Mutating a minibinder against a flavin reductase-like protein

The starting design is a 64-residue helical minibinder that rests its second and third helices against strands and loops of a flavin reductase-like domain-containing protein from Mycoplasmatota. All structures and binding effects described here come from computation, not measurement.

Target: MTLHAFNAGCNIIGVRKNETNYGMCCAWAQMLDYDRIGMLLGAQSKTGSILAPGDIVGVSALAAGQKAIADRLGDGHSGKIDKFSTVLHTIESTAILVDGARVKMICEVVDVMRLPAIEADRFVVMKVRRFEQDEKRDFLSAYYD

Starting binder: MNIKEVIRRVKEAAKKDKKNQQAYQLIIILLKAYKASGDEKYLDIAFQIIEQNGLDFLYELFEE

On the binder's second helix, Gln22, Gln25 and Leu26 gather around the target's Trp28, while Ala33 and Ala36 meet its Pro116. On the third, Lys41, Tyr42 and Ile45 cover the target's Met113, and Gln48, Ile49, Gln52 and Asn53 line its strand from Gln30 to Asp33. Every mutation is in the binder, and each mutant is made from and compared with the parent, the best design so far.

1. Relative to the parent, would A23Y/Y42Q be expected to raise or lower binding? Prediction: Lower it sharply, most likely. In the parent, Ala23 grazes the target's Gln30, while Tyr42 lies against its Met113 and Leu115 and hydrogen-bonds to the Arg114 backbone. The mutant cannot be placed reliably. Crowding at 23 or loss of the ring at 42 could be responsible.

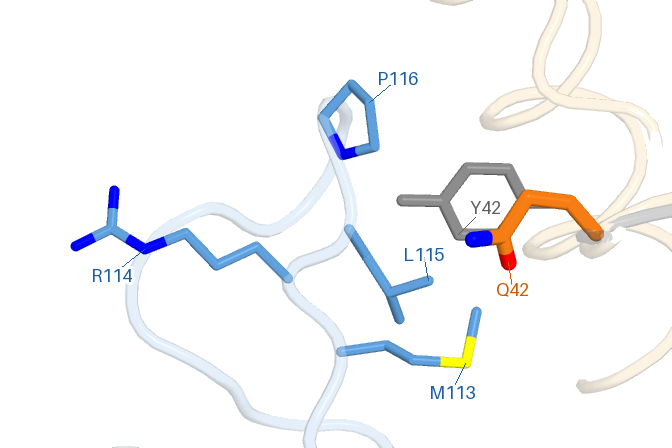
Y42Q overlaid on the parent's pose near target Met113, Arg114 and Leu115, with the old side chain gray, the new one orange and target residues blue. The close-ups each come from a single predicted structure, whose polar contacts are dashed; some don't hold up in repeat predictions, and the text doesn't count them.

2. Would Q22H/A36L help or hurt the interaction? Prediction: Hurt. Gln22 touches the target's Ala8 and hydrogen-bonds to its Ala27 backbone. His22 lies against target Ala27, Trp28 and Tyr143 but lacks that bond, a possible cost. Leu36 meets the target's Pro116 as alanine does.

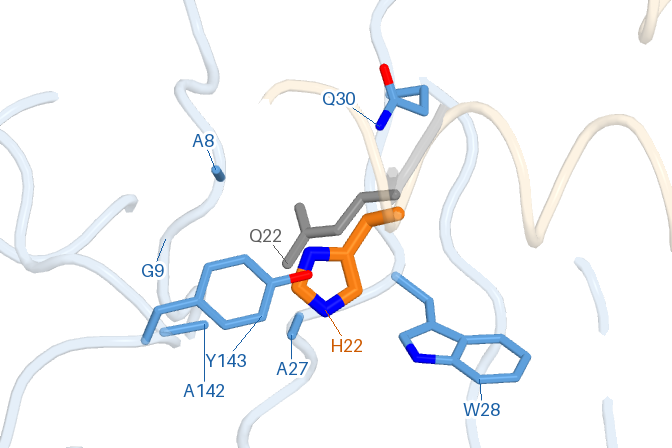
Q22H with target Ala8, Ala27, Trp28 and Tyr143.

3. Is I29F/Q48L affinity-enhancing, affinity-reducing or neutral? Prediction: Affinity-reducing. Phe29 settles against the target's Trp28, Leu40 and Ile118, where isoleucine makes only glancing contact. However, Leu48 gives up glutamine's hydrogen bond to the target's Leu32 backbone and most of its packing there, and binder Gln52 loses target Asp33. Those losses may outweigh the ring's gains, or the ring may itself fit poorly.

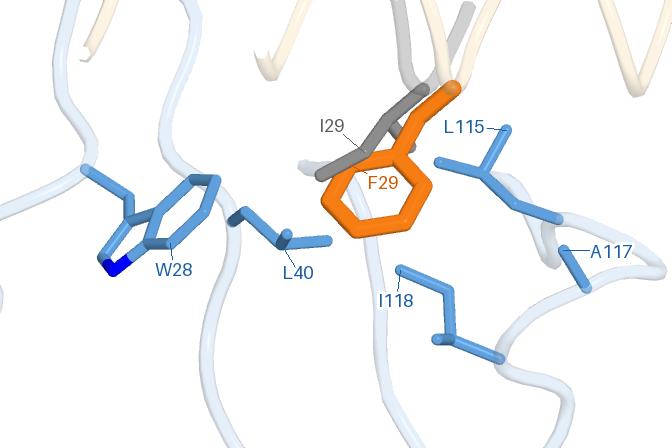
I29F with target Trp28, Leu40 and Ile118.

4. What is the expected binding outcome of L30M? Prediction: Probably improved binding. Leu30, on the second helix, only brushes the target's Leu115, whereas Met30 nestles against both Leu115 and Phe123. Its longer, flexible side chain seems to reach hydrophobic surface that branched leucine cannot. This mutant becomes the parent.

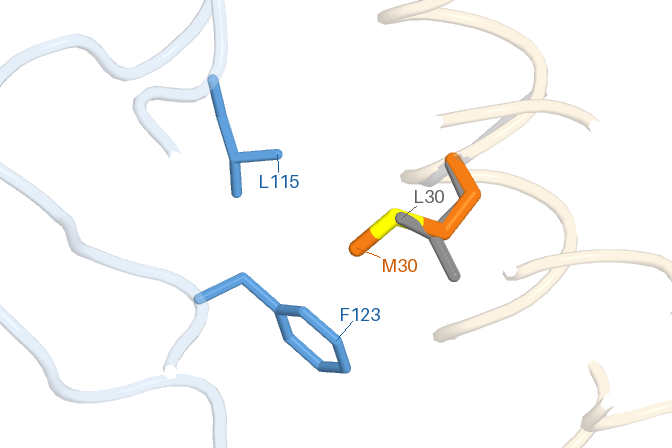
L30M with target Leu115 and Phe123.

5. Should L26R/Q52E raise or lower binding? Prediction: Lower it greatly, most likely. The parent's Leu26 sits among the target's Trp28, Gln30 and Leu40, and its Gln52 lies along target Met31, Leu32 and Asp33. No dependable binding mode emerges for the mutant. Arginine would bring charge into a largely nonpolar site, and glutamate could repel Asp33.

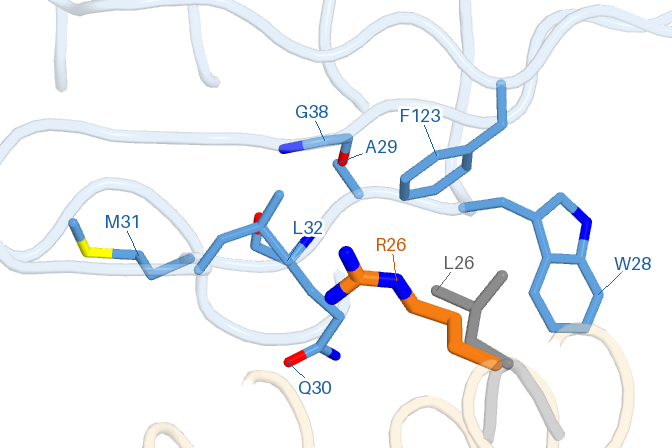
L26R overlaid on the parent's pose near target Trp28, Gln30 and Phe123.

6. Does L26A help or hurt? Prediction: Hurt, badly. Ala26 still touches the target's Trp28 and Gln30 but no longer reaches Leu40, and binder Gln48 loses its hydrogen bond to the target's Leu32 backbone. This lone mutation suggests that filling the site as leucine does helps seat the wider interface.

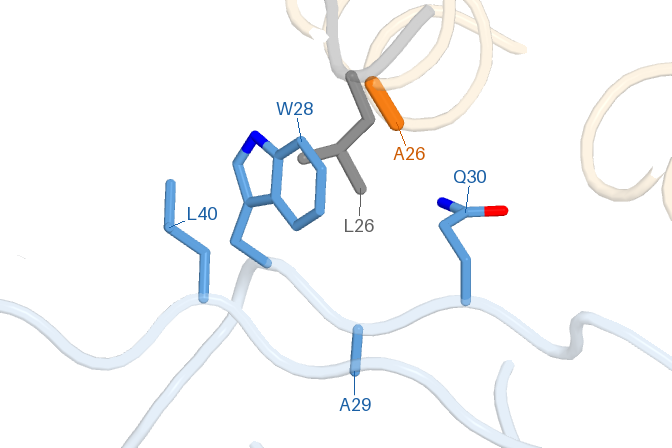
L26A with target Trp28, Gln30 and Leu40.

7. How would you classify the effect of A33L/A36P on affinity? Prediction: Strongly affinity-reducing. Both alanines face the target loop carrying Pro116, and with them replaced the complex is no longer modelled with confidence. Leucine may crowd the loop, while proline, lacking a backbone NH, may distort the binder's second helix.

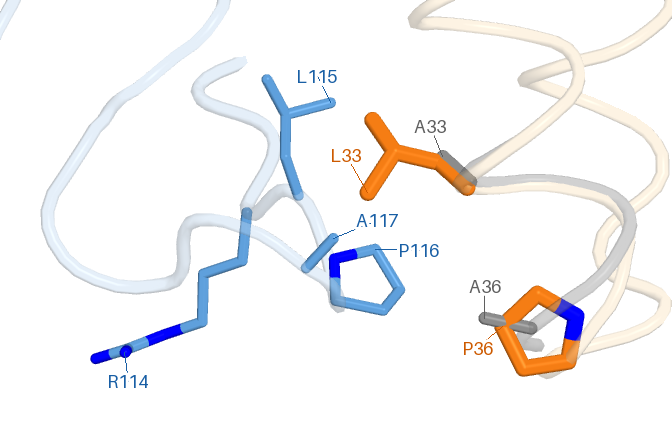
A33L and A36P overlaid on the parent's pose near target Leu115 and Pro116.

8. What should Q22W/L26V do to binding? Prediction: Probably diminish it severely. The mutant finds no convincing position on the target. Tryptophan is bulkier than Gln22 and may not preserve its hydrogen bond to the target's Ala27 backbone. Valine, shorter than Leu26, may underfill the site between target Trp28 and Leu40.

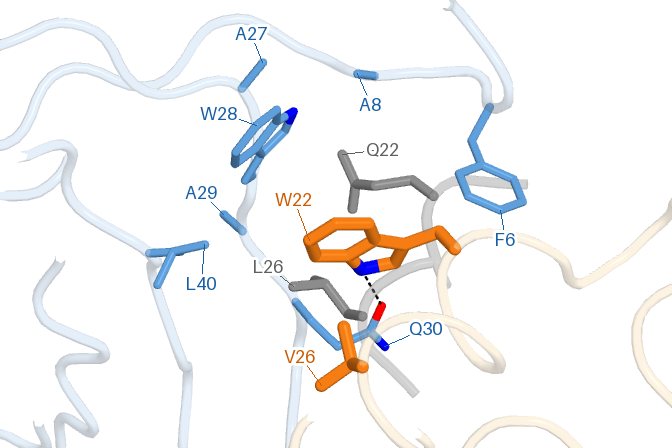
Q22W and L26V with target Ala27, Trp28, Gln30 and Leu40.

9. Would Q48G/Q52M be expected to raise or lower binding? Prediction: Raise it, most likely. Gly48 gives up the hydrogen bond to the target's Leu32 backbone and only skims the strand. Met52 keeps glutamine's contacts with target Met31, Leu32 and Asp33 and adds Tyr34. That nonpolar reach may explain the gain, though neither mutation is tried alone. Both pass into the new parent.

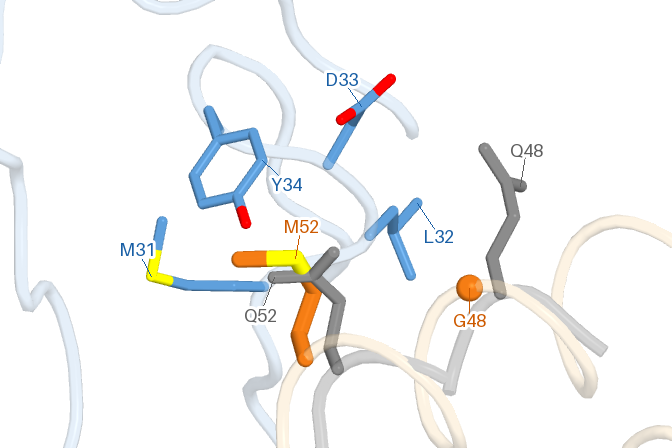
Q48G and Q52M with target Met31, Leu32, Asp33 and Tyr34.

10. Would A36L help or hurt the interaction? Prediction: Neither, really. Leucine touches the target's Pro116 just as alanine does and finds no new partner, so the parent stays. This points to His22 as the likelier liability in mutant 2, although the parent has since changed.

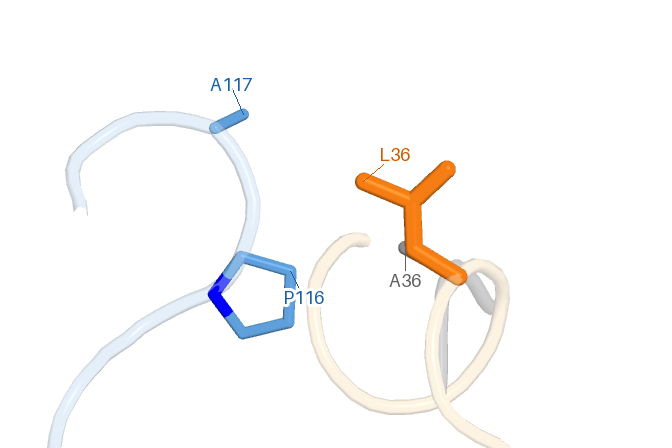
A36L with target Pro116 and Ala117.

11. Is M30I/M52F likely to enhance affinity, reduce it or leave it alone? Prediction: Reduce it. Ile30 still meets the target's Leu115 and Phe123, and Phe52 still spans its Met31 to Tyr34, but binder Tyr42 loses its hydrogen bond to the target's Arg114 backbone. The stiffer replacements may fit less comfortably than the methionines, even with the same partners.

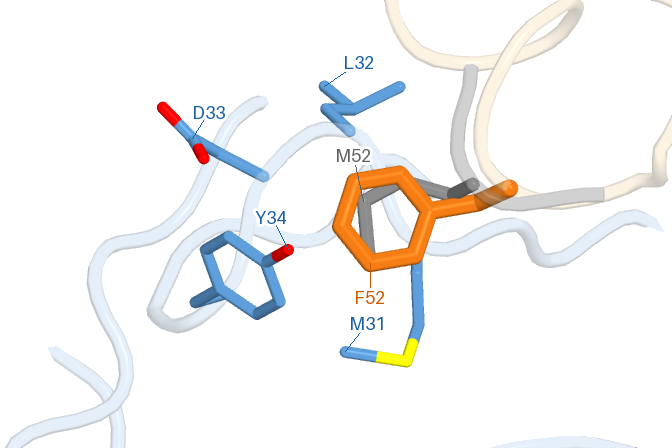
M52F with target Met31, Leu32, Asp33 and Tyr34.

12. What outcome is expected for A33M/Y42F? Prediction: Probably diminished binding. Without the hydroxyl, Phe42 makes no hydrogen bond to the target's Arg114 backbone, and it keeps Met113 but loses Leu115. Residue 33 shifts from target Pro116 to Leu115, while binder Met30 parts from Leu115 and Ala36 from Pro116. Either mutation could be unsettling the fit along this loop.

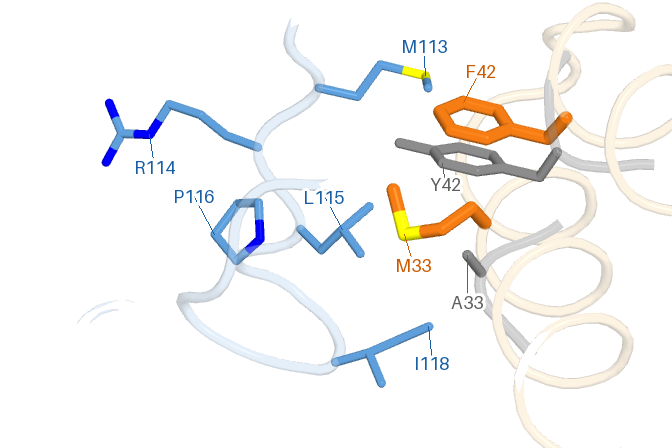
A33M and Y42F with target Met113, Arg114, Leu115 and Pro116.

13. Relative to the parent, should I29R/I45V raise or lower binding? Prediction: Raise it, most likely. Where Ile29 makes only light contact, Arg29 lies against the target's Leu115 and Ile118, presumably using its long aliphatic stem. Val45 keeps target Met113 and Phe123 and adds Leu32. Binder Gln22 gains a hydrogen bond to the target's Ala29 backbone, while Ala36 leaves Pro116. The binder seems to reseat slightly, through either mutation or both, and this mutant becomes the parent.

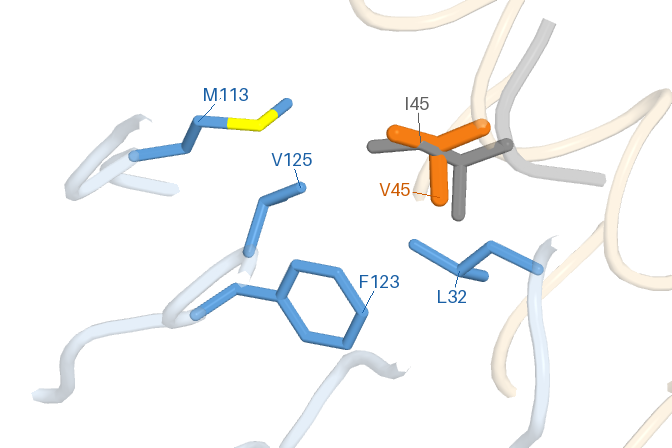
I45V with target Leu32, Met113, Phe123 and Val125.

14. Does V45F help or hurt? Prediction: Hurt. Phe45 keeps valine's partners and adds the target's Val125. Elsewhere, binder Lys32 gains target Ile118, Ala36 regains Pro116, and Arg29 forms a salt bridge with target Glu119. Yet Arg29 leaves Leu115 and Ile118, and Gln22 loses its bond to the target's Ala29. The ring may wedge the binder into a poorer position despite the new contacts.

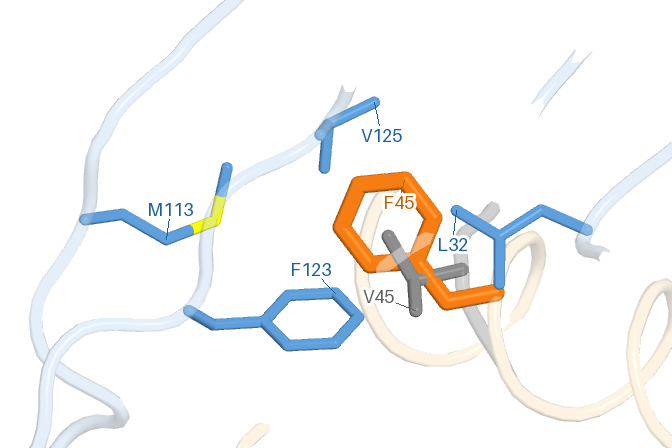
V45F with target Leu32, Met113, Phe123 and Val125.

15. Is R29S/Y42W affinity-enhancing, affinity-reducing or neutral? Prediction: Heavily affinity-reducing. No trustworthy complex is obtained. Serine is probably too short to replace Arg29 against the target's Leu115 and Ile118, and tryptophan lacks the shape and hydroxyl that Tyr42 presents to target Met113 and Arg114. The two effects cannot be separated.

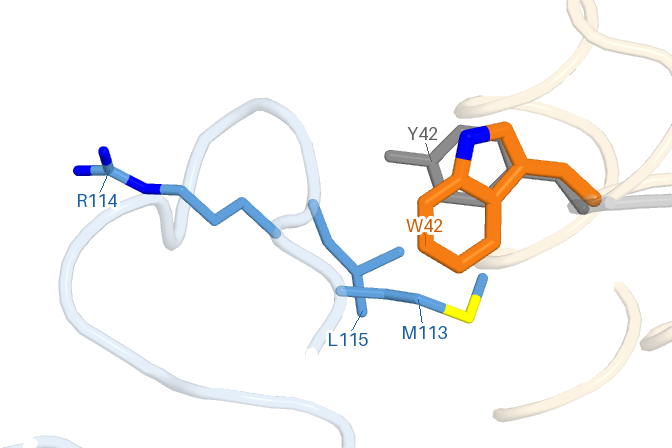
Y42W overlaid on the parent's pose near target Met113, Arg114 and Leu115.

16. What is the expected binding outcome of A33F? Prediction: Probably much diminished binding. Ala33 sits against the target's Pro116, and this single replacement leaves the binder without a credible placement. Together with the leucine and methionine mutants, it suggests that the loop leaves room for only a small side chain.

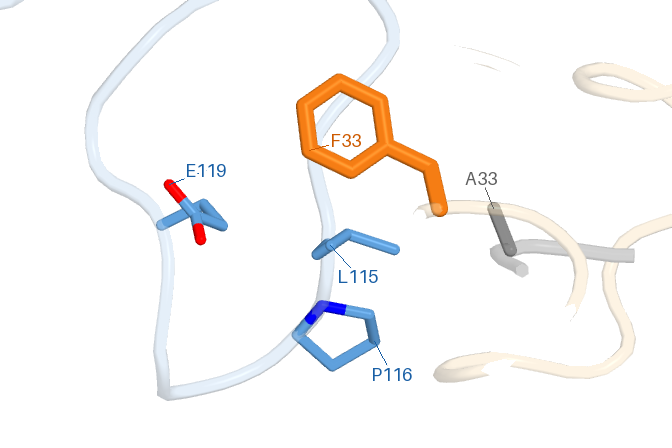
A33F with target Leu115, Pro116 and Glu119.

17. Would Q22E/L26W raise or lower binding? Prediction: Lower it steeply, most likely. Glu22 hydrogen-bonds to the target's Trp28 but forfeits glutamine's bonds to Gln30 and the backbones of Ala27 and Ala29, plausibly because a carboxylate cannot donate them. Trp26 keeps target Trp28 and Leu40 but trades Gln30 for Leu115. Binder Gln25 loses Trp28, and Arg29 loses Leu115 and Ile118, as though the bulky indole displaces its neighbors.

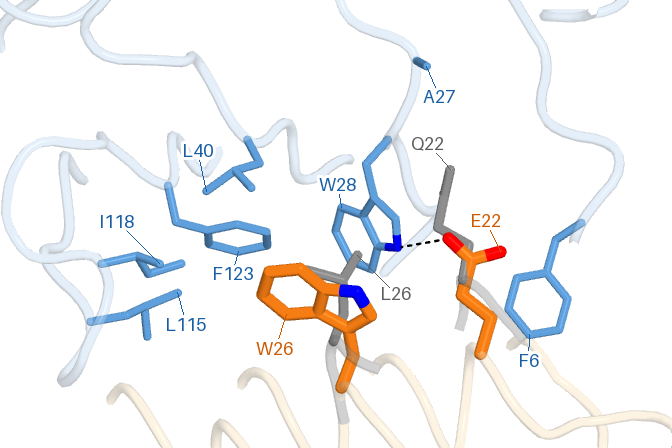
Q22E and L26W with target Ala27, Trp28, Leu40 and Leu115.

18. Would A23W/K41G help or hurt the interaction? Prediction: Hurt, severely. The mutant's place on the target cannot be modelled reliably. Tryptophan may not fit where Ala23 skims the target's Gln30. Glycine removes the side chain with which Lys41 forms a salt bridge to target Asp111 and covers Met113, and it may also loosen the third helix.

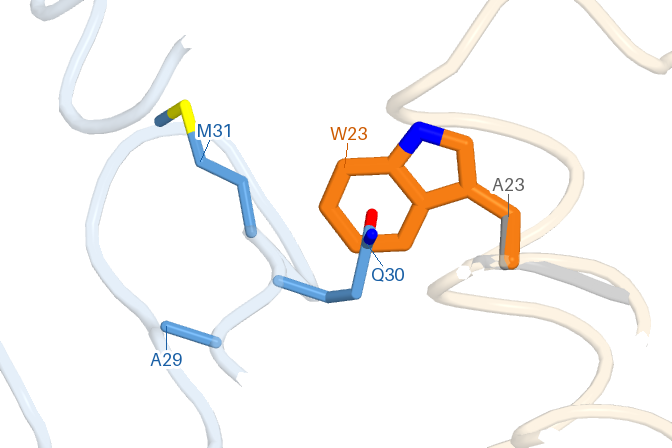
A23W overlaid on the parent's pose near target Ala29, Gln30 and Met31.

The best design overall is mutant 13, which carries I29R/L30M/I45V/Q48G/Q52M. It is predicted to bind far better than the starting design, with a confidently modelled interface.

Final binder: MNIKEVIRRVKEAAKKDKKNQQAYQLIIRMLKAYKASGDEKYLDVAFGIIEMNGLDFLYELFEE

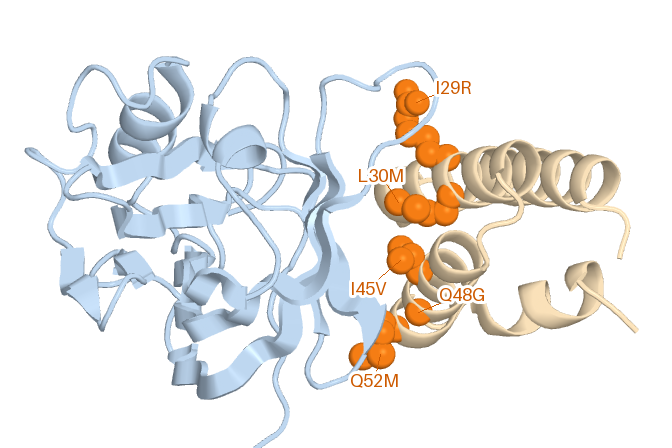
The final complex, with the target pale blue, the binder pale orange and side chains that differ from the start shown as orange spheres.

For this target, the predictions favor nonpolar side chains sized to their sites. The clearest cases are leucine at binder position 26, between the target's Trp28 and Leu40; methionine at 30, reaching its Leu115 and Phe123; and a small residue at 33, against its Pro116. Compact valine at 45, long arginine at 29 and methionine at 52 also feature in the best design, though each arrives with a second mutation, as does glycine at 48. Position 36 accepts alanine or leucine.

Polar contacts border this core. Binder Gln22 and Asn53 hydrogen-bond to the target's Ala27 to Gln30 stretch, Tyr42 to its Arg114 backbone, and Lys41 pairs with its Asp111. Asn53 is never varied and the others change only in double mutants, so their individual worth is less certain.

The predictions argue against shrinking Leu26 or placing large rings at 33 or 45. More tentatively, they discourage charge or extra bulk at 26, rings at 23, proline at 36 and an acidic residue facing the target's Asp33.